# Nanobody edits against a type I restriction enzyme R protein N-terminal domain-containing protein

Target, from an unclassified Parcubacteria group organism: MYNLQQTFQLTGFGIFDFSWVLNDKRDDSEDAQARARAKFYFELLEIYDYPPSRVEFDVIAPGRKIADIVVYSDSAHTKPFLVAQCREDWIRDEVFVVECSELMDMARAMQAAYCVCIAGSRRRIVRLADEEDLRVLPAWQG

Starting nanobody: EVQLVESGGGVVQPGGSLRLSCVASRIDYELLLMAWYRQTPGNQRDWLATITSSGRTHYADSVKGRFTVSRDNAKNTVYLQMNSLRPEDTALYYCRDWLFDYWGQGTLVTVSS

Backbone model:
């Protein structure tokens, strides 16, 4: 269930519903990155059962960087669990590779367990302890 | 990888019903989030319904109350029960594995007198 604050962070207009995310209509607008973030947030909640209370957007990270999405293992948002960047589906492959590498560094600096880099159908999920690429994220265990 | 195969389309009169099926080609393939879409010529695909592995469902306003999505994990199959069909429901219907972006080839539904 989405709350009003997260809806504002995702859409910029305080409106979010499943049809906005699930209609896979071509979106050439300035909202393409916001839609990418919304799609991943939907996956966190609906596929992996991550609680909305543990998710934060636009988190300031070390090195003057901003993480699109951080999932925390605690309700006070002090222990990063997962760090994600969500990009437009039209970025070049070489940009995606570099951004994945930079996100891994950021996630390690934040002591997160997982790193997720997404650009459309391209995605990379890494468990940082052993740098293993995963097919899917673990379901939320509470 | 997996192939998704839709079936159950056909011609039906207004007010009629059809049940569509979407079968994954591998019985051991886990269907985490499955969605139904439809497409008319010259238009983008429209989302209709979703069902998660936990059984949670969501519907587009245009079909809410008329369409029901369900799943049978033993058969690795997802269904779309379509009731009270209208001529505007005429379309090619697709199932989709949301997470991995696999699509079936579609099954045609024609609602006409």
């Amino acid at each position: 269930m989405y709350n009003l604050q997260q809806t504002f962070q995702l859409t910029g207009f305080g409106i979010f519903d499943f049809s906005w995310v699930l209609n896979d209509k071509r979106d050439d607008s300035e909202d393409a990155q916001a839609r990418a973030r919304a799609k991943f947030y939907f996956e966190l909640l609906e596929i992996y059962d991550y609680p909305p209370s543990r998710v934060e957007f636009d988190v300031i990270a070390p090195g003057r960087k901003i993480a699109d999405i951080v999932v925390y293992s605690d309700s006070a948002h002090t222990k990063p669990f997962l760090v994600a960047q969500c990009r437009e589906d039209w970025i070049r492959d070489e940009v995606f590779v570099v951004e994945c590498s930079e996100l891994m560094d950021m996630a390690r600096a934040m002591q997160a367990a997982y790193c997720v880099c997404i650009a459309g159908s391209r995605r990379r999920i890494v468990r940082l302890a052993d740098e293993e690429d995963l097919r899917v994220l673990p379901a939320w265990q509470g | 990888e997996v192939q998704l195969v839709e079936s159950g389309g056909g011609v039906v009169q207004p007010g009629g019903s059809l049940r569509l099926s979407c079968v994954a080609s591998r019985i051991d393939y886990e269907l985490l989030l499955m969605a139904w879409y439809r497409q008319t010529p010259g238009n983008q695909r429209d989302w209709l319904a979703t069902i998660t592995s936990s059984g949670r469902t969501h519907y587009a306003d245009s079909v809410k109350g008329r369409f029901t999505v369900s799943r049978d994990n033993a058969k690795n199959t997802v269904y779309l029960q379509m009731n009270s069909l209208r001529p505007e429901d005429t379309a090619l219907y697709y199932c989709r594995d949301w997470l991995f972006d696999y699509w079936g080839q579609g099954t045609l539904v024609t609602v006409s007198s």

The site on the target combines helical residues, including Leu22, Lys39, Phe42, Glu43, Glu46 and Ile47, with loop residues such as Asp49, Arg135 and Val136. The nanobody meets it with all three CDRs and part of its framework.

All structures and binding effects here are model predictions, and none is an experimental finding. Numbering runs sequentially along each chain rather than by an antibody scheme, and residues belong to the binder unless assigned to the target. Each mutant is built on and compared with the template, the best design up to that point.

## The helical face and its aromatic contacts

The mutant combining L33I, R56Y, L99Y and F100W shows a large drop in predicted affinity. In the template, Leu33, Leu99 and Phe100 cover target Phe42, Glu43, Ile47, Arg135 and Val136, while Arg56 forms salt bridges with target Glu46 and Asp49. The mutant has no reliable pose, and the four effects cannot be separated.

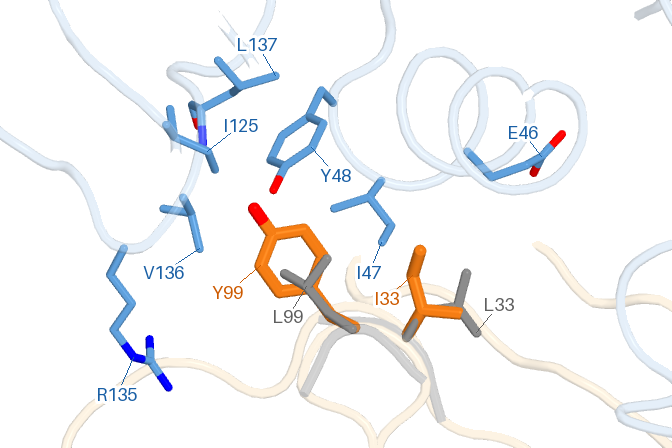
L99Y and L33I, overlaid on the earlier pose near target Ile47, Tyr48 and Val136, with old side chains gray, new ones orange and target residues blue. Only one of the repeated predictions is pictured each time, with dashes for its possible hydrogen bonds; the text follows the consensus of the predictions, so the two can differ.

With L33F, the template is expected to remain the better binder. The phenylalanine touches target Phe42 and Ile47, as the leucine does. Arg45 and Trp103 gain contacts with target Asp24, but Arg96 loses its salt bridge there, Leu32 leaves target Ile47 and Phe100 leaves target Val136. The larger ring may displace its neighbors.

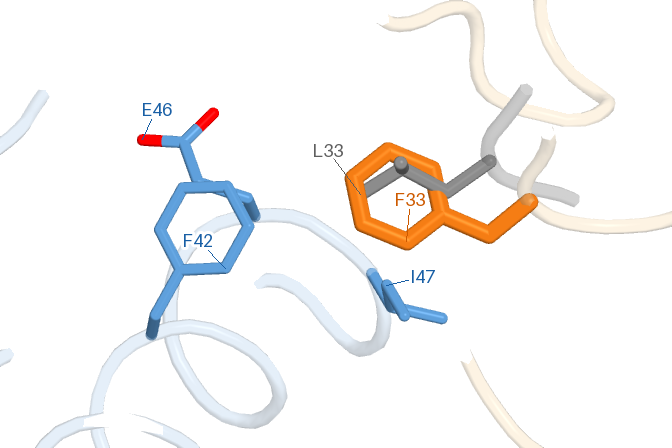
L33F beside target Phe42, Glu46 and Ile47.

In the mutant carrying Y29W, S53R, H58N and W98F, predicted recognition of the target improves. Trp29 in CDR1 rests against target Arg135, which the tyrosine only grazes. Phe98 in CDR3 keeps target Lys39 and Phe42 but gives up the tryptophan's other contacts, including a hydrogen bond to target Glu43. Asn58 loses the histidine's packing on target Phe18 and hydrogen bond to target Glu46, and position 53 makes no lasting contact either way. This comparison credits no single edit, and all four enter the template.

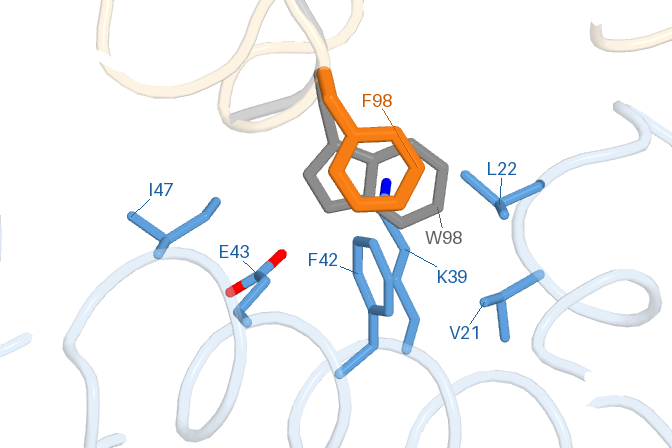
W98F among target Val21, Leu22, Lys39, Phe42, Glu43 and Ile47.

## CDR3 and the charged contacts

R96W leaves the nanobody a much weaker binder in the model. Arg96 now lies near target Lys39, a pairing of like charges, yet replacing it yields no dependable pose. The contacts do not explain the loss, although a rigid indole may fit poorly at the base of CDR3.

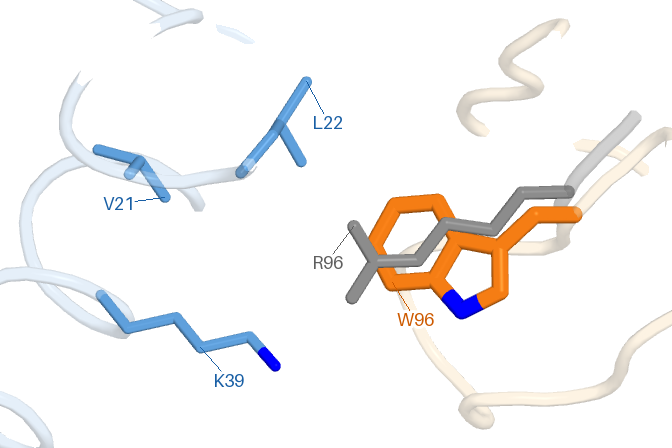
R96W near target Val21, Leu22 and Lys39.

Scored against the template, L99I is predicted to bind far worse. Both side chains lie against target Glu43 and Ile47, and the mutant even adds contacts elsewhere with target Leu22 and Val136. The contacts therefore offer no explanation. Isoleucine branches closer to the backbone, which may strain the loop.

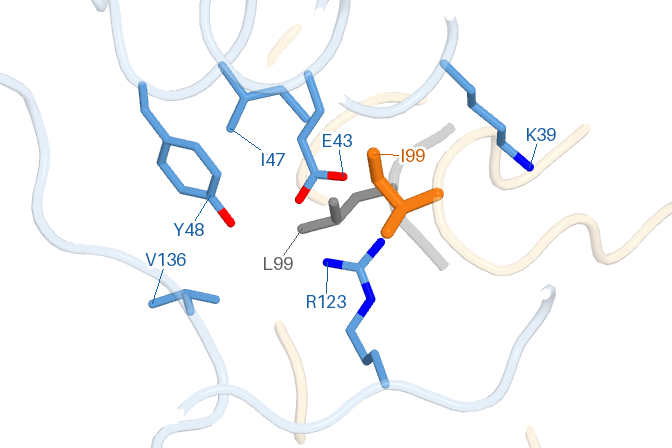
L99I with target Lys39, Glu43, Ile47, Tyr48, Arg123 and Val136.

For R56Q, computed affinity falls sharply. Arg56 in CDR2 pairs with the carboxylates of target Glu46 and Asp49. Glutamine can donate hydrogen bonds but is shorter and neutral, and the mutant finds no settled pose, suggesting that the salt bridges anchor the complex.

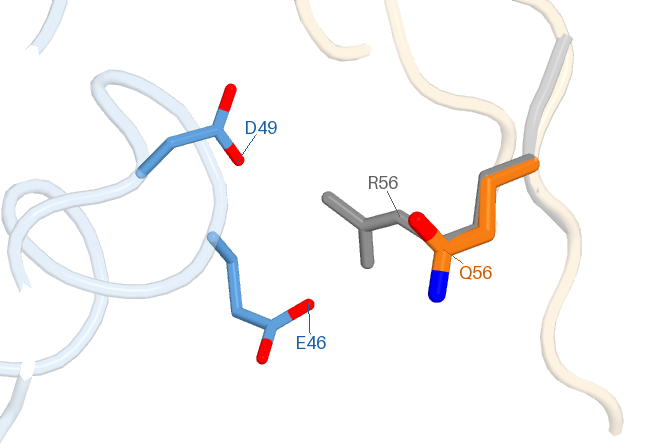
R56Q, overlaid on the earlier pose beside target Glu46 and Asp49.

## CDR1, CDR3 and the Arg135 edge

If L32M, L33S, F98L and F100V are made together, the template is predicted to be the better binder by far. The original residues cover target Lys39, Phe42, Ile47 and Arg135, and no convincing pose survives their replacement. Three edits shrink hydrophobic side chains, so lost packing is a plausible shared cause.

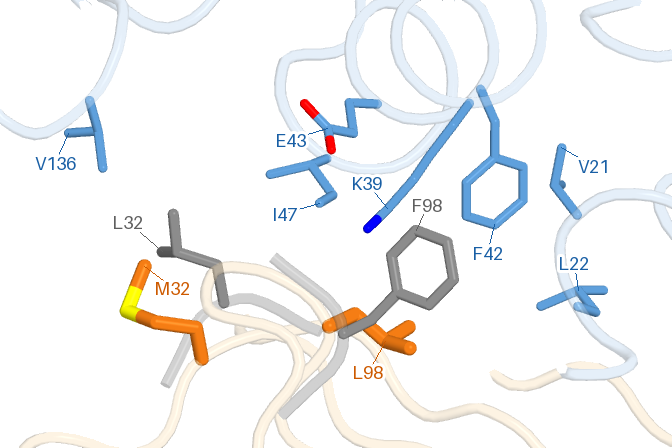
F98L and L32M, overlaid on the earlier pose near target Lys39, Phe42, Ile47 and Val136.

In the W29Y mutant, modelled recognition is poorer than in the template. The restored tyrosine again only brushes target Arg135. This reversion isolates one of the four earlier edits and supports tryptophan, whose broader ring probably offers the arginine more surface.

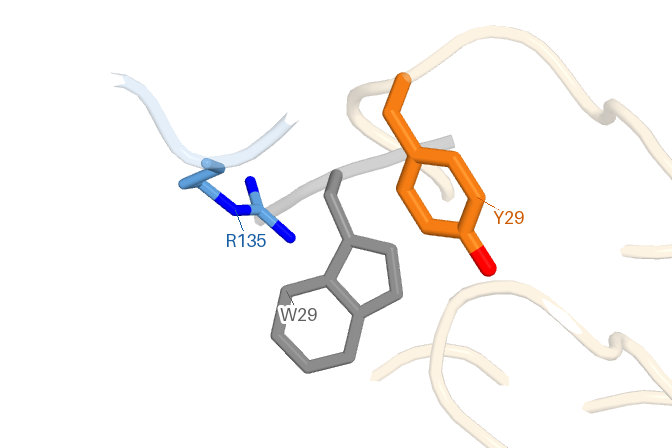
W29Y beside target Arg135.

F100Y makes the nanobody a weaker predicted binder. Phe100 lies against target Arg135, whereas tyrosine hydrogen-bonds to that residue's backbone. The new bond may not repay the lost packing and the cost of stripping water from a hydroxyl.

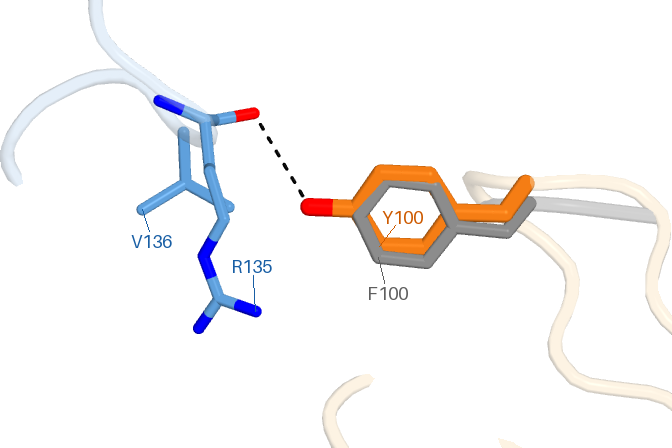
F100Y beside target Arg135 and Val136.

The model judges L32I a far worse binder than the template. Isoleucine keeps the leucine's contact with target Ile47 and adds target Val136. Glu30 also gains a salt bridge with target Arg135, and the CDR3 backbone gains hydrogen bonds to target Lys39 and Arg123. These additions leave the loss unexplained, though branching near the backbone may distort CDR1.

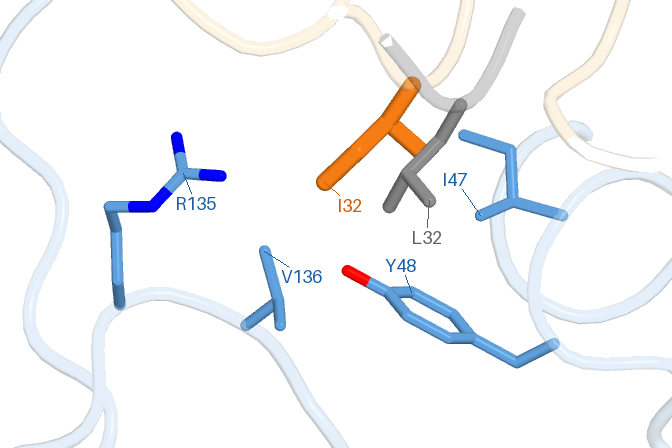
L32I among target Ile47, Tyr48, Arg135 and Val136.

## The acidic patch and neighboring helical surface

R56Y alone lowers predicted affinity steeply. Tyrosine cannot reproduce the arginine's salt bridges with target Glu46 and Asp49, and the model cannot place the mutant with confidence. Together with R56Q, this points to a need for positive charge.

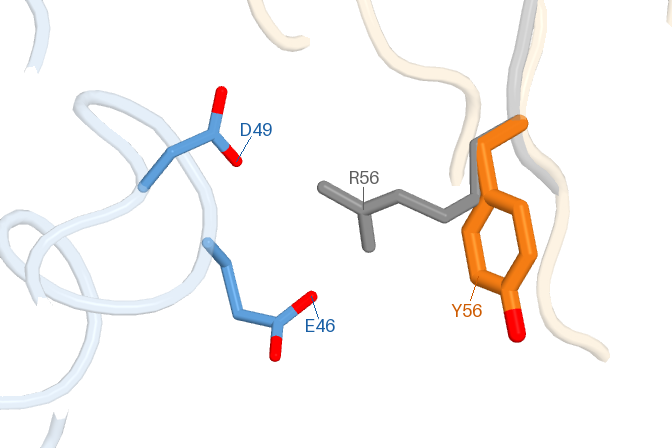
R56Y, overlaid on the earlier pose beside target Glu46 and Asp49.

With L33Y, R96D, L99V and F100I combined, the template is expected to bind far better. Aspartate could in principle complement target Lys39, but the other edits reshape side chains touching target Phe42, Glu43, Ile47 and Arg135. No reliable pose emerges, and the charge reversal cannot be assessed separately.

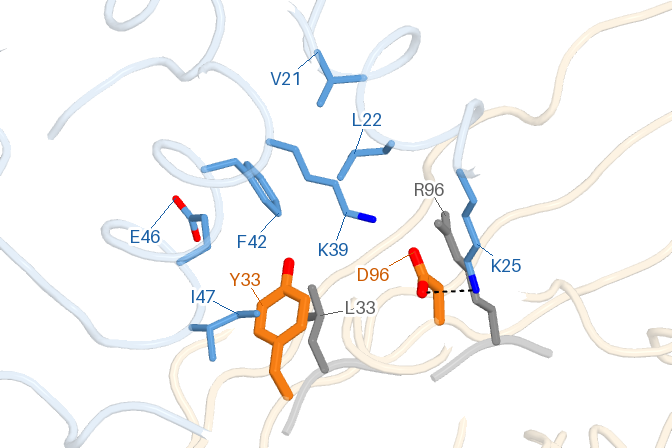
L33Y and R96D near target Leu22, Lys39, Phe42, Glu46 and Ile47.

In the mutant with W29Y, S54G, N58H and F98I, computed recognition is much poorer. Ile98 trades the ring's packing on target Lys39 and Phe42 for contact with target Leu22 and a backbone hydrogen bond to target Lys39. His58 regains target Phe18, position 54 stays clear of the target, and Tyr29 scarcely reaches target Arg135. W29Y is unfavorable alone, and losing the ring at 98 may add to the cost.

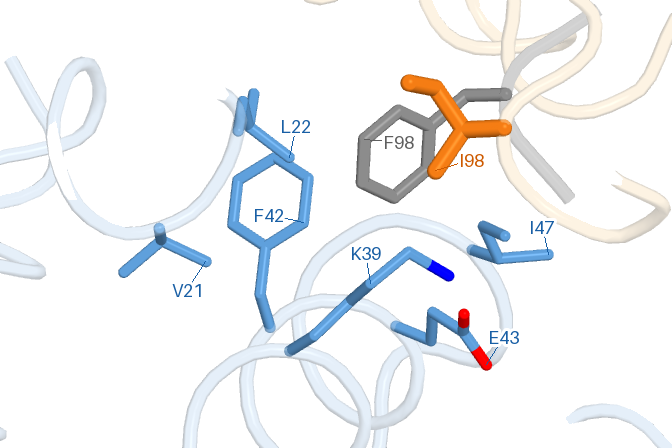
F98I among target Val21, Leu22, Lys39, Phe42, Glu43 and Ile47.

## CDR2 and the contacts around Ile47

T50Y leaves the nanobody a stronger predicted binder. Thr50 hardly reaches target Leu22, whereas tyrosine packs against target Leu22, Phe42 and Glu46 and hydrogen-bonds to that glutamate. Leu33 also gains target Glu46, and Phe98 gains target Leu22. The ring appears to fill vacant hydrophobic space while its hydroxyl finds a partner. This mutant becomes the template.

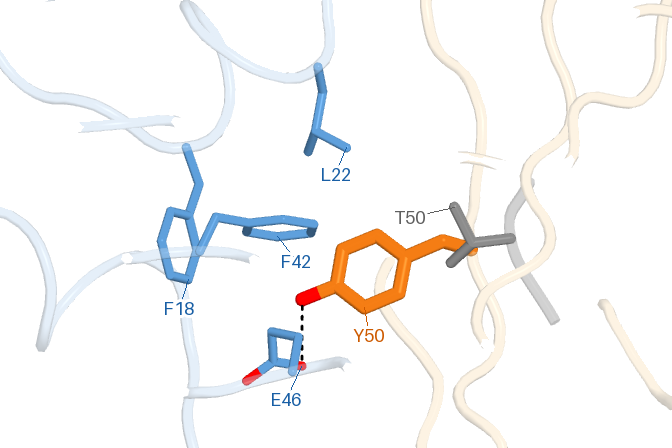
T50Y with target Phe18, Leu22, Phe42 and Glu46.

Against this template, the combination of Y50H, R53F, R56H and L99D is predicted to bind far worse. It replaces the Tyr50 ring, the Arg56 salt bridges and the marginally contacting Arg53, and introduces a carboxylate where Leu99 meets target Glu43 and Ile47. There is no trustworthy pose, and several edits could contribute.

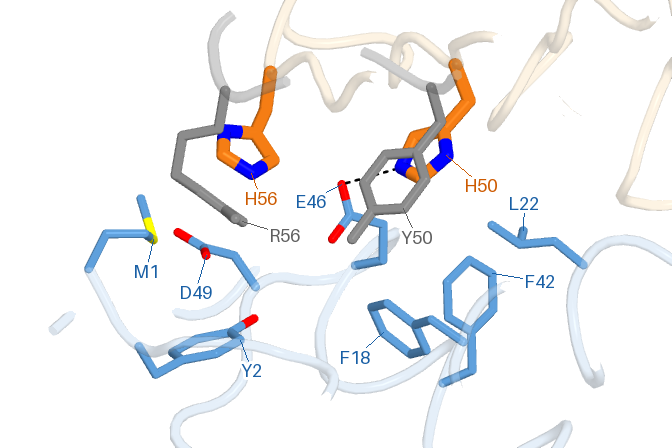
Y50H and R56H near target Phe18, Leu22, Phe42, Glu46 and Asp49.

For L32S, predicted affinity is about unchanged. Serine gives up the contact with target Ile47, and Trp29 leaves target Arg135. Meanwhile Asp28 forms a salt bridge with that arginine, and Leu31 reaches target Tyr48 and Val136, so a CDR1 rearrangement may compensate. The template keeps Leu32.

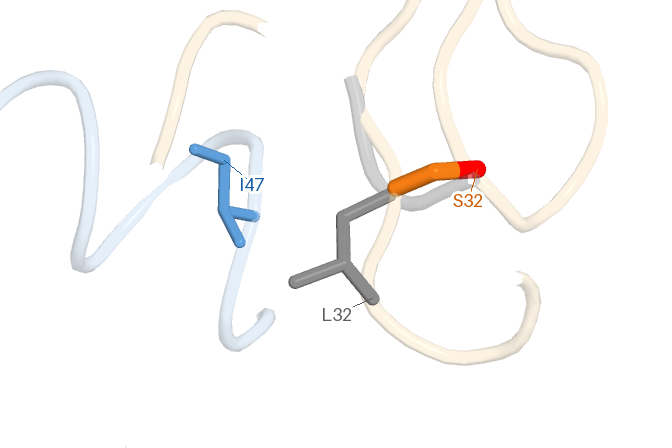
L32S beside target Ile47.

## What the target favors

The best design carries Y29W, T50Y, S53R, H58N and W98F. It is predicted to bind far better than the starting nanobody, with a confidently modelled interface.

Final sequence: EVQLVESGGGVVQPGGSLRLSCVASRIDWELLLMAWYRQTPGNQRDWLAYITRSGRTNYADSVKGRFTVSRDNAKNTVYLQMNSLRPEDTALYYCRDFLFDYWGQGTLVTVSS

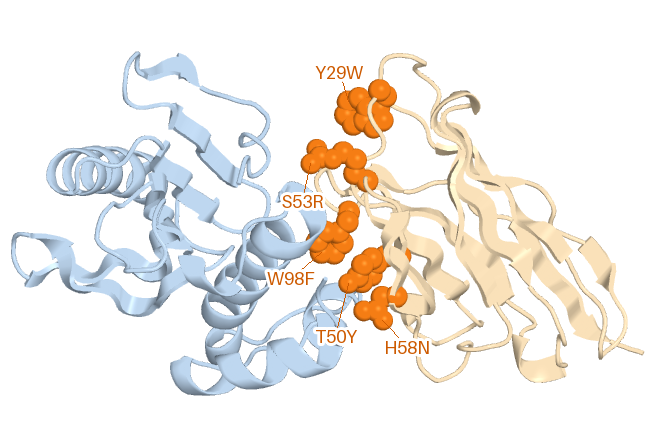
The final complex, with the target pale blue, the binder pale orange and side chains that differ from the start as orange spheres.

The predictions favor a hydrophobic center bordered by specific polar contacts. Position 56 calls for arginine facing target Glu46 and Asp49, and position 50 for tyrosine, which spans target Leu22 and Phe42 and hydrogen-bonds to target Glu46. Leucines at 33 and 99 suit target Ile47. Phe98 covers target Val21, Leu22, Lys39 and Phe42, although it is never tested alone. At target Arg135, tryptophan at 29 and phenylalanine at 100 are each preferred to tyrosine. Framework Tyr37, Gln44 and Trp47, all unedited, meet target Leu22, Asn23 and Lys25.

The predictions argue against a neutral residue at 56, a bulky ring at 33 or 96, and isoleucine at 32 or 99, even though 32 tolerates serine. Extra contacts alone are a poor guide, since several mutants gain them while losing predicted affinity.